# Designing a minibinder for an Acetobacteraceae plasmid stabilization protein

Target sequence: MKLQWSAKALSDLHDLTREFESPRTAARIIQRLVAVPDVLAEFPRMGVALADFAPREVRRFIVDDYEIRYELTDAVLIVTDIFHTRQDRETFH

Starting minibinder: MPNLPANVVRKIREIDEIRQTDDPKEAESGFVQIVLVVFYAFENGFSEKQRAEVHDALSDIVDKFYDNGHLDDDQHRDFRGRVATLRTQ

The two are predicted to dock like this:
């Protein structure tokens, strides 16, 4: 599949880079958050389906306590959000 | 797994033990770590023999997660596909 990043997902990734206390830890986690979508583009259904979004195929893949949320179409995987799994996503702010 | 570093063997065993949980979130924490072990093998330049050992162990674990109801059919196929990259490099 073709990989795309939404503007929201890029903003999420940027915001997360400001929260790390260690440059080494930040580099490892950011590298994985960027690398995992490339793997998902080849193996798009490793993530858990989020049935509430049906008929849209939205899935999640959790790595290092961060949820990568993405949507599948016939040809495109779109990363829509990245956030820490301990946060209330519906009440952010 | 006589050719694998001890830390990798320990991680694989930890993942295998998690598959027995009744907690879907703990199970998800476990099976996503399969992908991290595959990353580790490539990042650390594992030999073909080491990659074969990781491949065989993780393929078995993927099947066990599926048999225990933690992966659906699409996830099972795609996790198997990711693990297979260890042998198709």
């Amino acid at each position: 599949m073709k990989l795309q990043w939404s503007a929201k997902a890029l903003s999420d990734l940027h915001d997360l880079t400001r929260e790390f206390e260690s440059p080494r830890t930040a580099a490892r986690i950011i590298q994985r958050l960027v690398a995992v979508p490339d793997v998902l583009a080849e193996f798009p259904r490793m993530g858990v389906a989020l049935a509430d979004f049906a008929p849209r195929e939205v899935r999640r893949f959790i790595v290092d306590d961060y949820e990568i949320r993405y949507e599948l179409t016939d040809a495109v995987l779109i990363v829509t959000d990245i956030f820490h799994t301990r946060q209330d996503r519906e009440t952010f702010h | 797994m006589p050719n694998l570093p001890a830390n990798v063997v320990r991680k694989i065993r930890e993942i295998d033990e998690i598959r027995q949980t009744d907690d879907p979130k703990e199970a998800e924490s476990g099976f996503v770590q399969i992908v991290l072990v595959v990353f580790y093998a490539f990042e650390n330049g594992f030999s073909e023999k080491q990659r074969a050992e990781v491949h065989d162990a993780l393929s078995d674990i993927v099947d066990k997660f599926y048999d225990n109801g933690h992966l659906d059919d699409d996830q099972h196929r795609d996790f198997r596909g990711r693990v297979a990259t260890l042998r198709t490099q």

The structures here are models, and every effect on binding is computed from them rather than measured.

## Binder helices 2 and 4

Q: How does E43Y, in binder helix 2, compare with the starting design?

A: It ranks far lower, so the start remains the incumbent, the best design so far. Binder E43 has no consistent target partner, and the tyrosine mutant cannot be placed reliably. The contacts do not explain the loss.

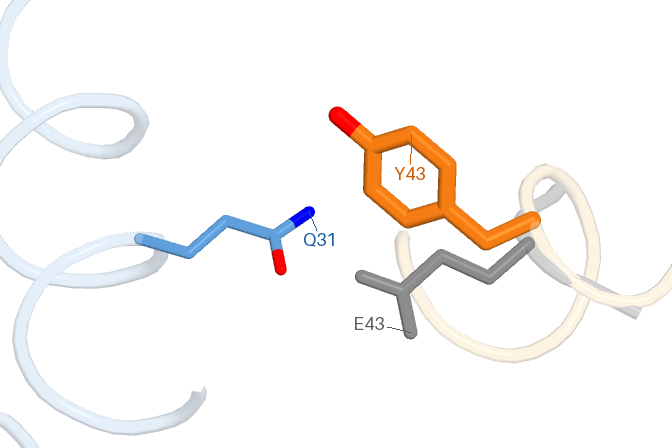
E43Y overlaid on the earlier pose near target Q31, with the old side chain gray, the new one orange and target residues blue. These views use one predicted model apiece and draw its polar contacts as dashes; only those that persist from model to model count as bonds in the text.

Q: What does G81M do in helix 4?

A: It is predicted to be strongly deleterious. Binder G81 only grazes target F43, and methionine leaves the binding arrangement uncertain. Glycine's lack of a side chain may let the helix approach closely.

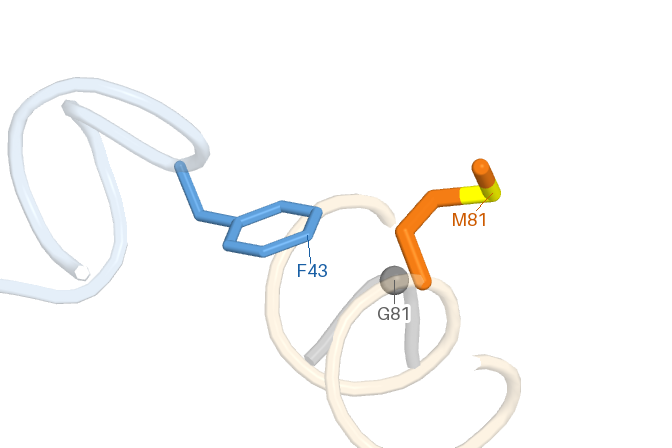
G81M beside target F43.

Q: How does D74Y, also in helix 4, fare?

A: Affinity is expected to fall sharply. Binder D74 rests against target R45 and forms a salt bridge with R59, whereas the mutant has no dependable placement. A neutral ring probably suits these two arginines less well than a carboxylate does.

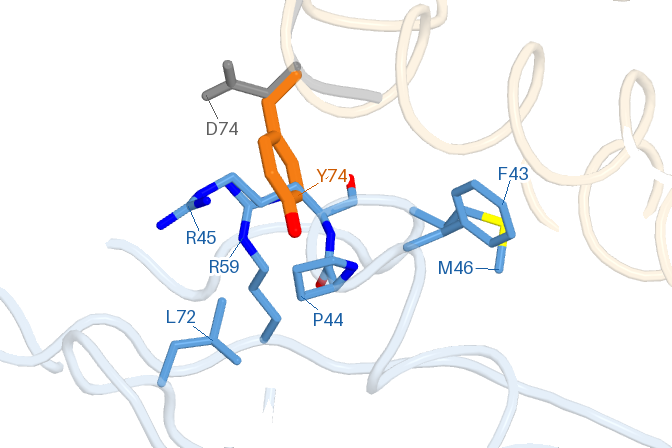
D74Y overlaid on the earlier pose near target R45 and R59.

Q: What follows from V32R in helix 2?

A: It is predicted to boost binding and becomes the incumbent. Valine contacts target F61, while arginine reaches both F61 and I62. Its longer chain may cover more of this hydrophobic strand, although binder L36 loses contact with target R32.

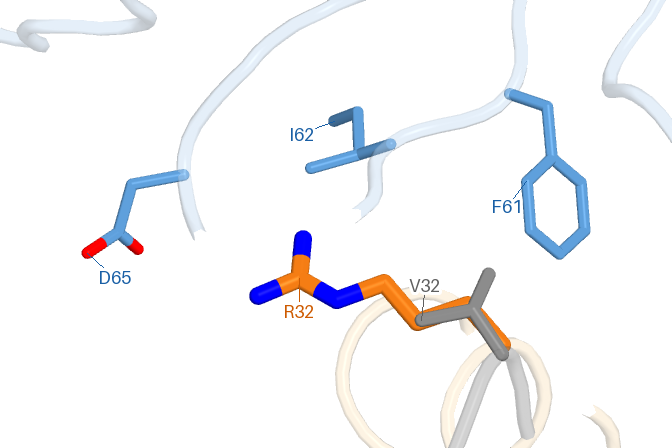
V32R with target F61, I62 and D65.

Q: What happens when V35I adds one carbon in helix 2?

A: The mutant ranks far lower. Both side chains meet target M46 and F61, so the partners alone offer no explanation. The space may be too tight for isoleucine.

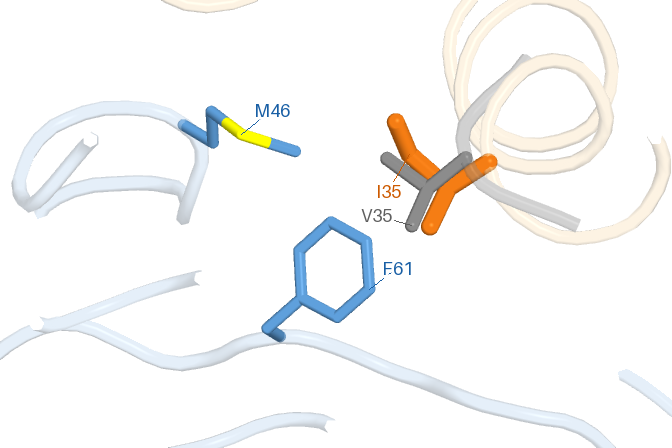
V35I with target M46 and F61.

Q: How do K25Y in helix 2 and R77D and G81M in helix 4 perform together?

A: They are predicted to diminish binding greatly. Binder position 25 trades a glancing contact with target Q87 for one with R60. R77D removes a positive charge near target R45 without gaining a stable partner, and binder M81 lies against target F43. Methionine is a suspect, given its earlier result, but this mutant cannot separate the effects.

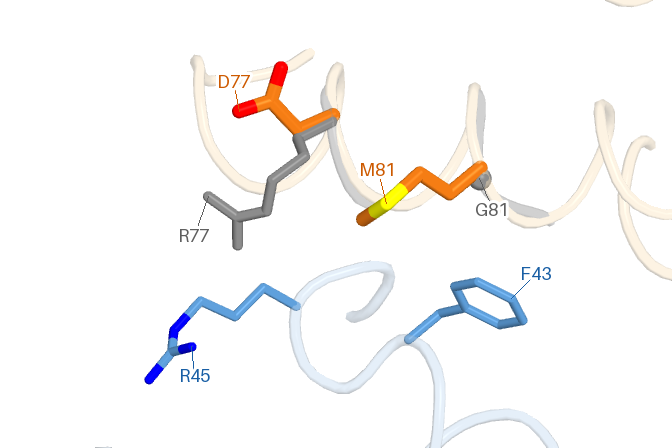
G81M and R77D near target F43 and R45.

Q: What does K25R do alone?

A: It is predicted to be neutral and is not kept. Lysine only brushes target Q87 and arginine finds no lasting partner, suggesting a peripheral position.

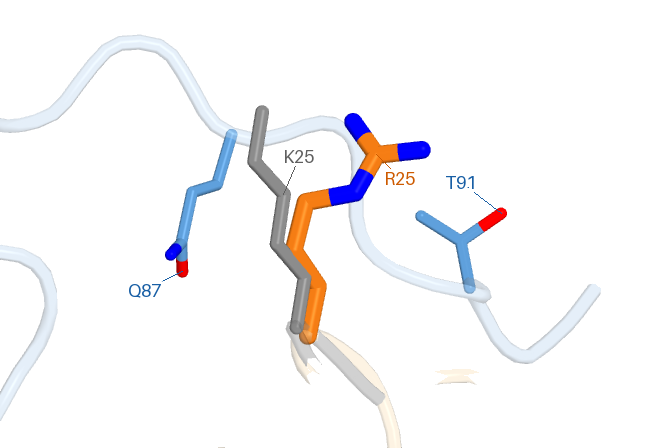
K25R near target Q87 and T91.

## Around target F43, M46 and F61

Q: How does F79L in helix 4 compare with the incumbent?

A: It is expected to reduce affinity substantially. Leucine, like phenylalanine, touches target M46. Hydrophobicity alone seems insufficient, perhaps because a broad aromatic ring fits better against methionine or better supports the binder's helices.

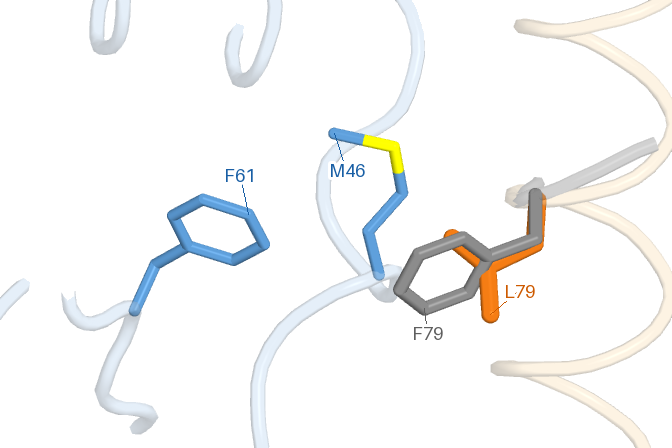
F79L with target M46 and F61.

Q: What is the effect of G81K in helix 4?

A: The mutant ranks lower. Lysine makes fuller contact with target F43 than glycine does, yet, as with methionine, this brings no predicted benefit. Long side chains may crowd this spot.

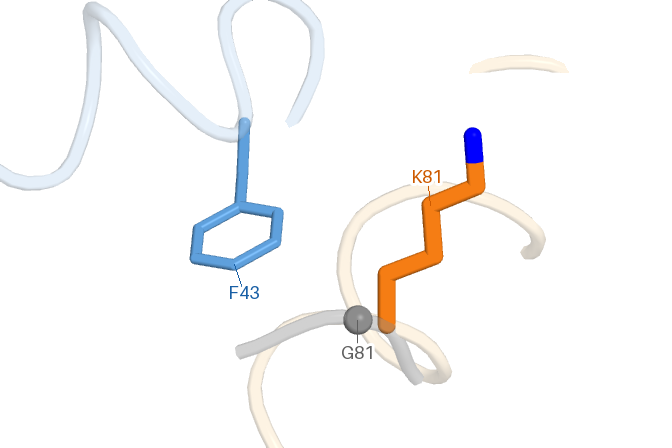
G81K beside target F43.

Q: What comes of combining R19T in helix 1, R32G in helix 2 and R82F in helix 4?

A: The combination is predicted to be beneficial, and all three substitutions enter the new incumbent. Binder position 19 has no regular target contact in either form. Binder G32 only skims target F61, I62 and V63, while F82 keeps arginine's partners, target V39, F43 and M46.

Elsewhere, binder E28 gains target I62, binder F31 shifts from target V48 to F61, and binder L36 regains target R32, though binder V35 loses target M46. Phenylalanine plausibly suits its nonpolar patch, and glycine may let helix 2 settle differently, but no single substitution can take the credit.

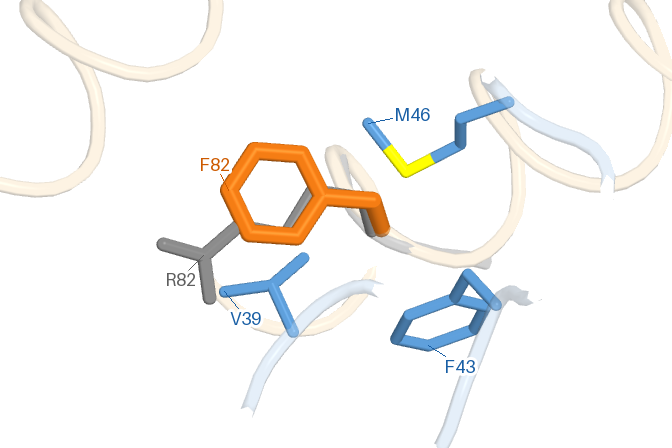
R82F with target V39, F43 and M46.

Q: How do G32K and V35G in helix 2 fare with D78N in helix 4?

A: They rank far below the incumbent, and the modeled complex is unreliable. In the incumbent, binder G32 lightly touches the target strand and binder V35 meets target F61. Binder D78 contacts target F43, R45 and M46 and hydrogen-bonds to the R45 backbone. Disturbing any of these could contribute.

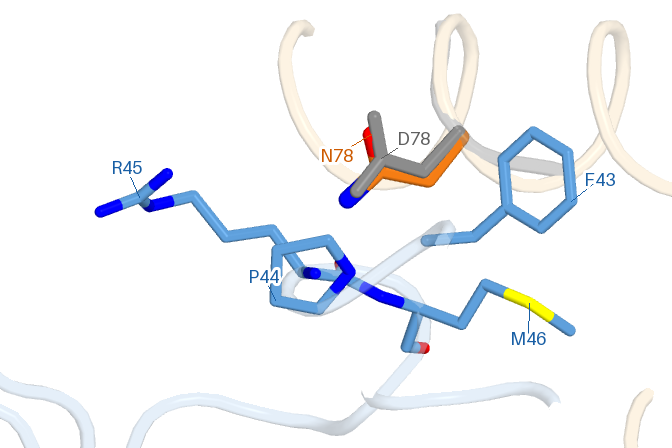
D78N overlaid on the earlier pose near target F43, P44, R45 and M46.

Q: What does Q75K do in helix 4?

A: It is predicted to diminish binding. Glutamine touches target M46 and G47 and hydrogen-bonds to the M46 backbone. Lysine retains only the packing against M46, and binder D74 loses its salt bridge to target R59. An amide appears better suited to this loop than a positive charge.

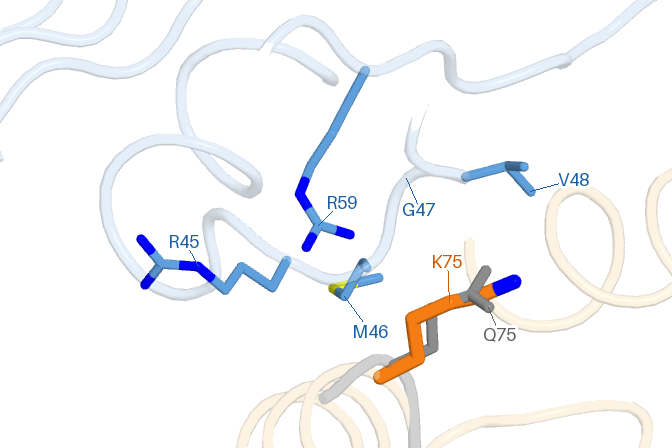
Q75K with target M46, G47 and R59.

Q: Where does F82V, in helix 4, rank?

A: It ranks about level with the incumbent, which keeps F82. Valine contacts target F43 and M46 but no longer reaches V39. Binder V35 regains target M46, while binder F31 loses target F61. These shifts may balance out, and a ring at position 82 seems unnecessary.

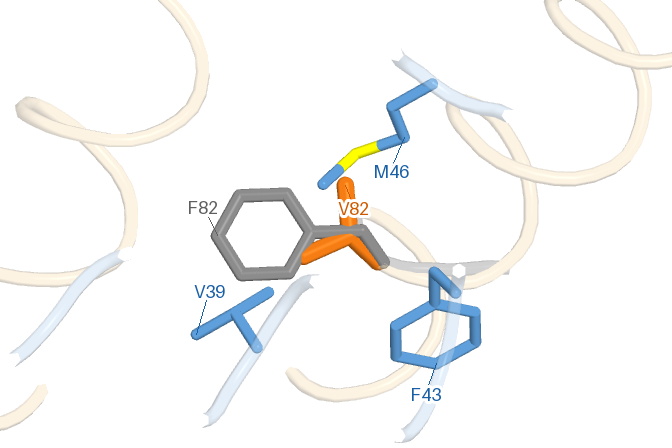
F82V with target V39, F43 and M46.

Q: What happens with R77I, D78F and F79I, all in helix 4?

A: This mutant is predicted to be severely deleterious, and it docks differently. Binder position 77 loses its proximity to target R45. Binder F78 lies against target V39, E42 and F43 without aspartate's backbone hydrogen bond, while binder position 79 moves from target M46 and F61 to F43. The more hydrophobic face may lack the polar anchor that aligns the helix, though the substitutions' effects are entangled.

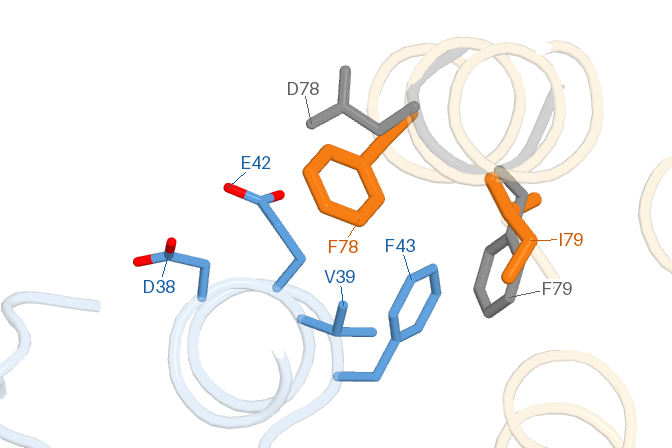
D78F and F79I near target D38, V39, E42 and F43, with the old binder overlaid on the new pose.

## The target's R45 loop and the polar rim

Q: What is the outcome of D74E in helix 4?

A: Affinity is expected to change little, and D74 stays. Glutamate preserves the contact with target R45 and the salt bridge to R59. It adds a bridge to R45 but also approaches negatively charged target E57, so attraction and repulsion may cancel.

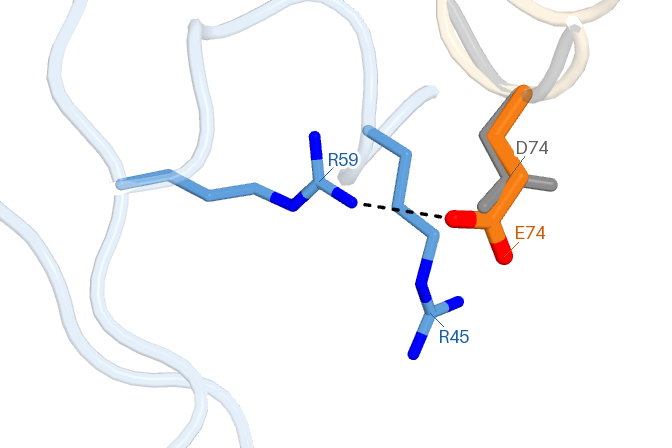
D74E with target R45 and R59.

Q: How does E43N in helix 2 fare?

A: It is predicted to be neutral and is not carried forward. Binder E43 now grazes target Q31, while asparagine has no persistent partner. The charge seems dispensable, so the earlier E43Y result probably reflects something about tyrosine itself.

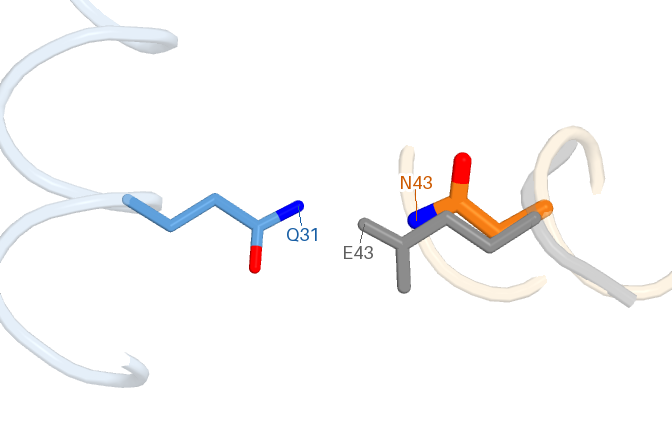
E43N near target Q31.

Q: What does D78L do on its own in helix 4?

A: It is expected to reduce affinity drastically, and no trustworthy arrangement emerges. Aspartate nestles against target F43, R45 and M46 and bonds to the R45 backbone. Leucine's side chain cannot form hydrogen bonds, which suggests that this site needs polarity despite its hydrophobic neighbors.

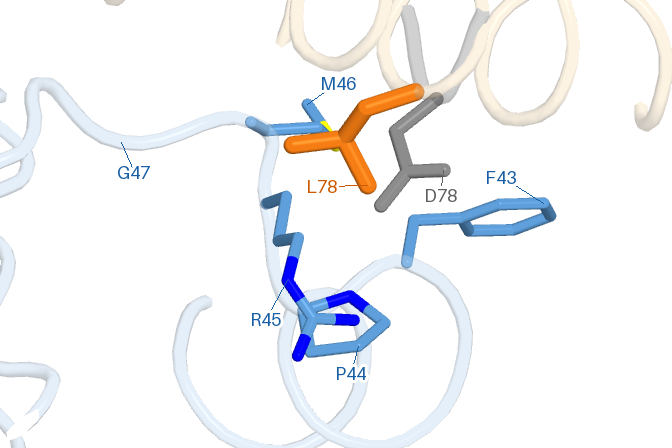
D78L overlaid on the earlier pose near target F43, R45 and M46.

Q: How do E28I and V35W in helix 2 combine with Q75Y in helix 4?

A: The mutant ranks far lower, with no convincing position on the target. Isoleucine cannot keep binder E28's salt bridge to target R60. Large rings replace binder V35, which meets target F61, and binder Q75, which bonds to the target M46 backbone. Crowding is plausible, but its source is not isolated.

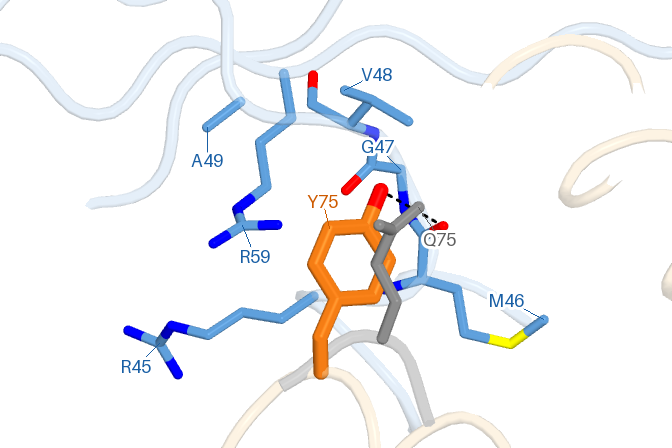
Q75Y near target R45, M46, G47 and V48.

Q: What results from K25T and E28I in helix 2 with Q75N in helix 4?

A: Predicted binding is about unchanged, and the incumbent stays. Binder position 25 has no steady partner before or after. Binder I28 keeps target V48 and I62 but loses the R60 salt bridge, and binder F31 gains target V48. Binder N75 hydrogen-bonds to the backbone of target R45 and G47 instead of M46. The salt bridge thus appears dispensable, at least in this combination.

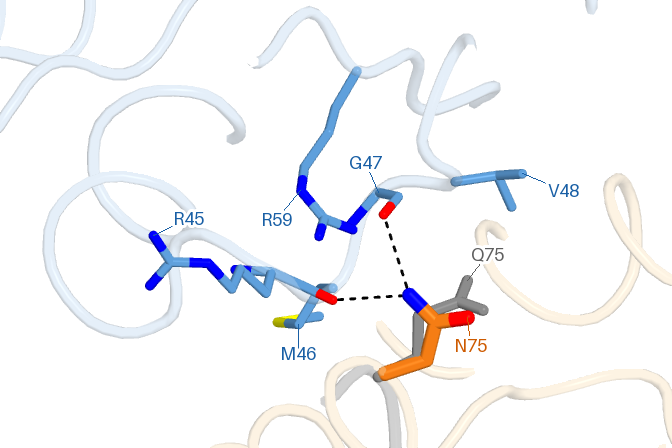
Q75N with target R45, M46 and G47.

## The whole interface

The best design carries R19T, V32G and R82F relative to the start. It ranks far higher than the start, and its interface is modeled with confidence.

Final sequence: MPNLPANVVRKIREIDEITQTDDPKEAESGFGQIVLVVFYAFENGFSEKQRAEVHDALSDIVDKFYDNGHLDDDQHRDFRGFVATLRTQ

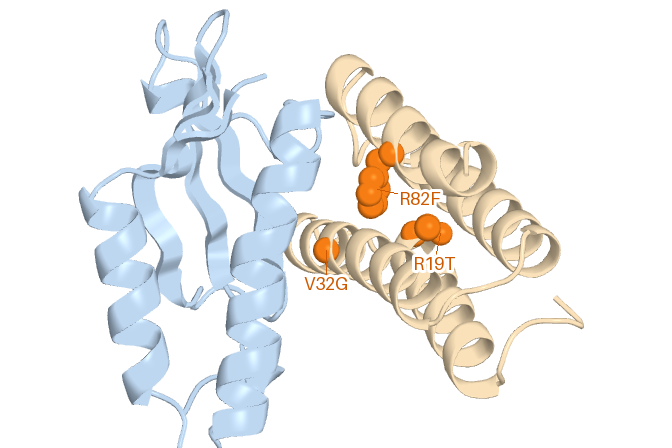
The final complex, with the target pale blue, the binder pale orange and side chains that differ from the start as orange spheres.

The predictions favor nonpolar coverage from two helices. In helix 2, binder F31 and V35 meet target F61, binder L36 meets target R32 and V63, and binder F39 covers target A35, V36 and V39. In helix 4, binder F79 spans target M46 and F61, while binder F82 and T85 contact target F43. Valine is preferred to isoleucine at binder position 35, and phenylalanine to leucine at 79, whereas 82 accepts phenylalanine or valine.

At the target's R45 loop, the models favor polar binder residues: an acid at 74 to pair with target R59, and an amide at 75 and aspartate at 78 to hydrogen-bond to the backbone. They disfavor long side chains at binder position 81, tyrosine at 43 or 74, lysine at 75 and hydrophobic replacements at 78.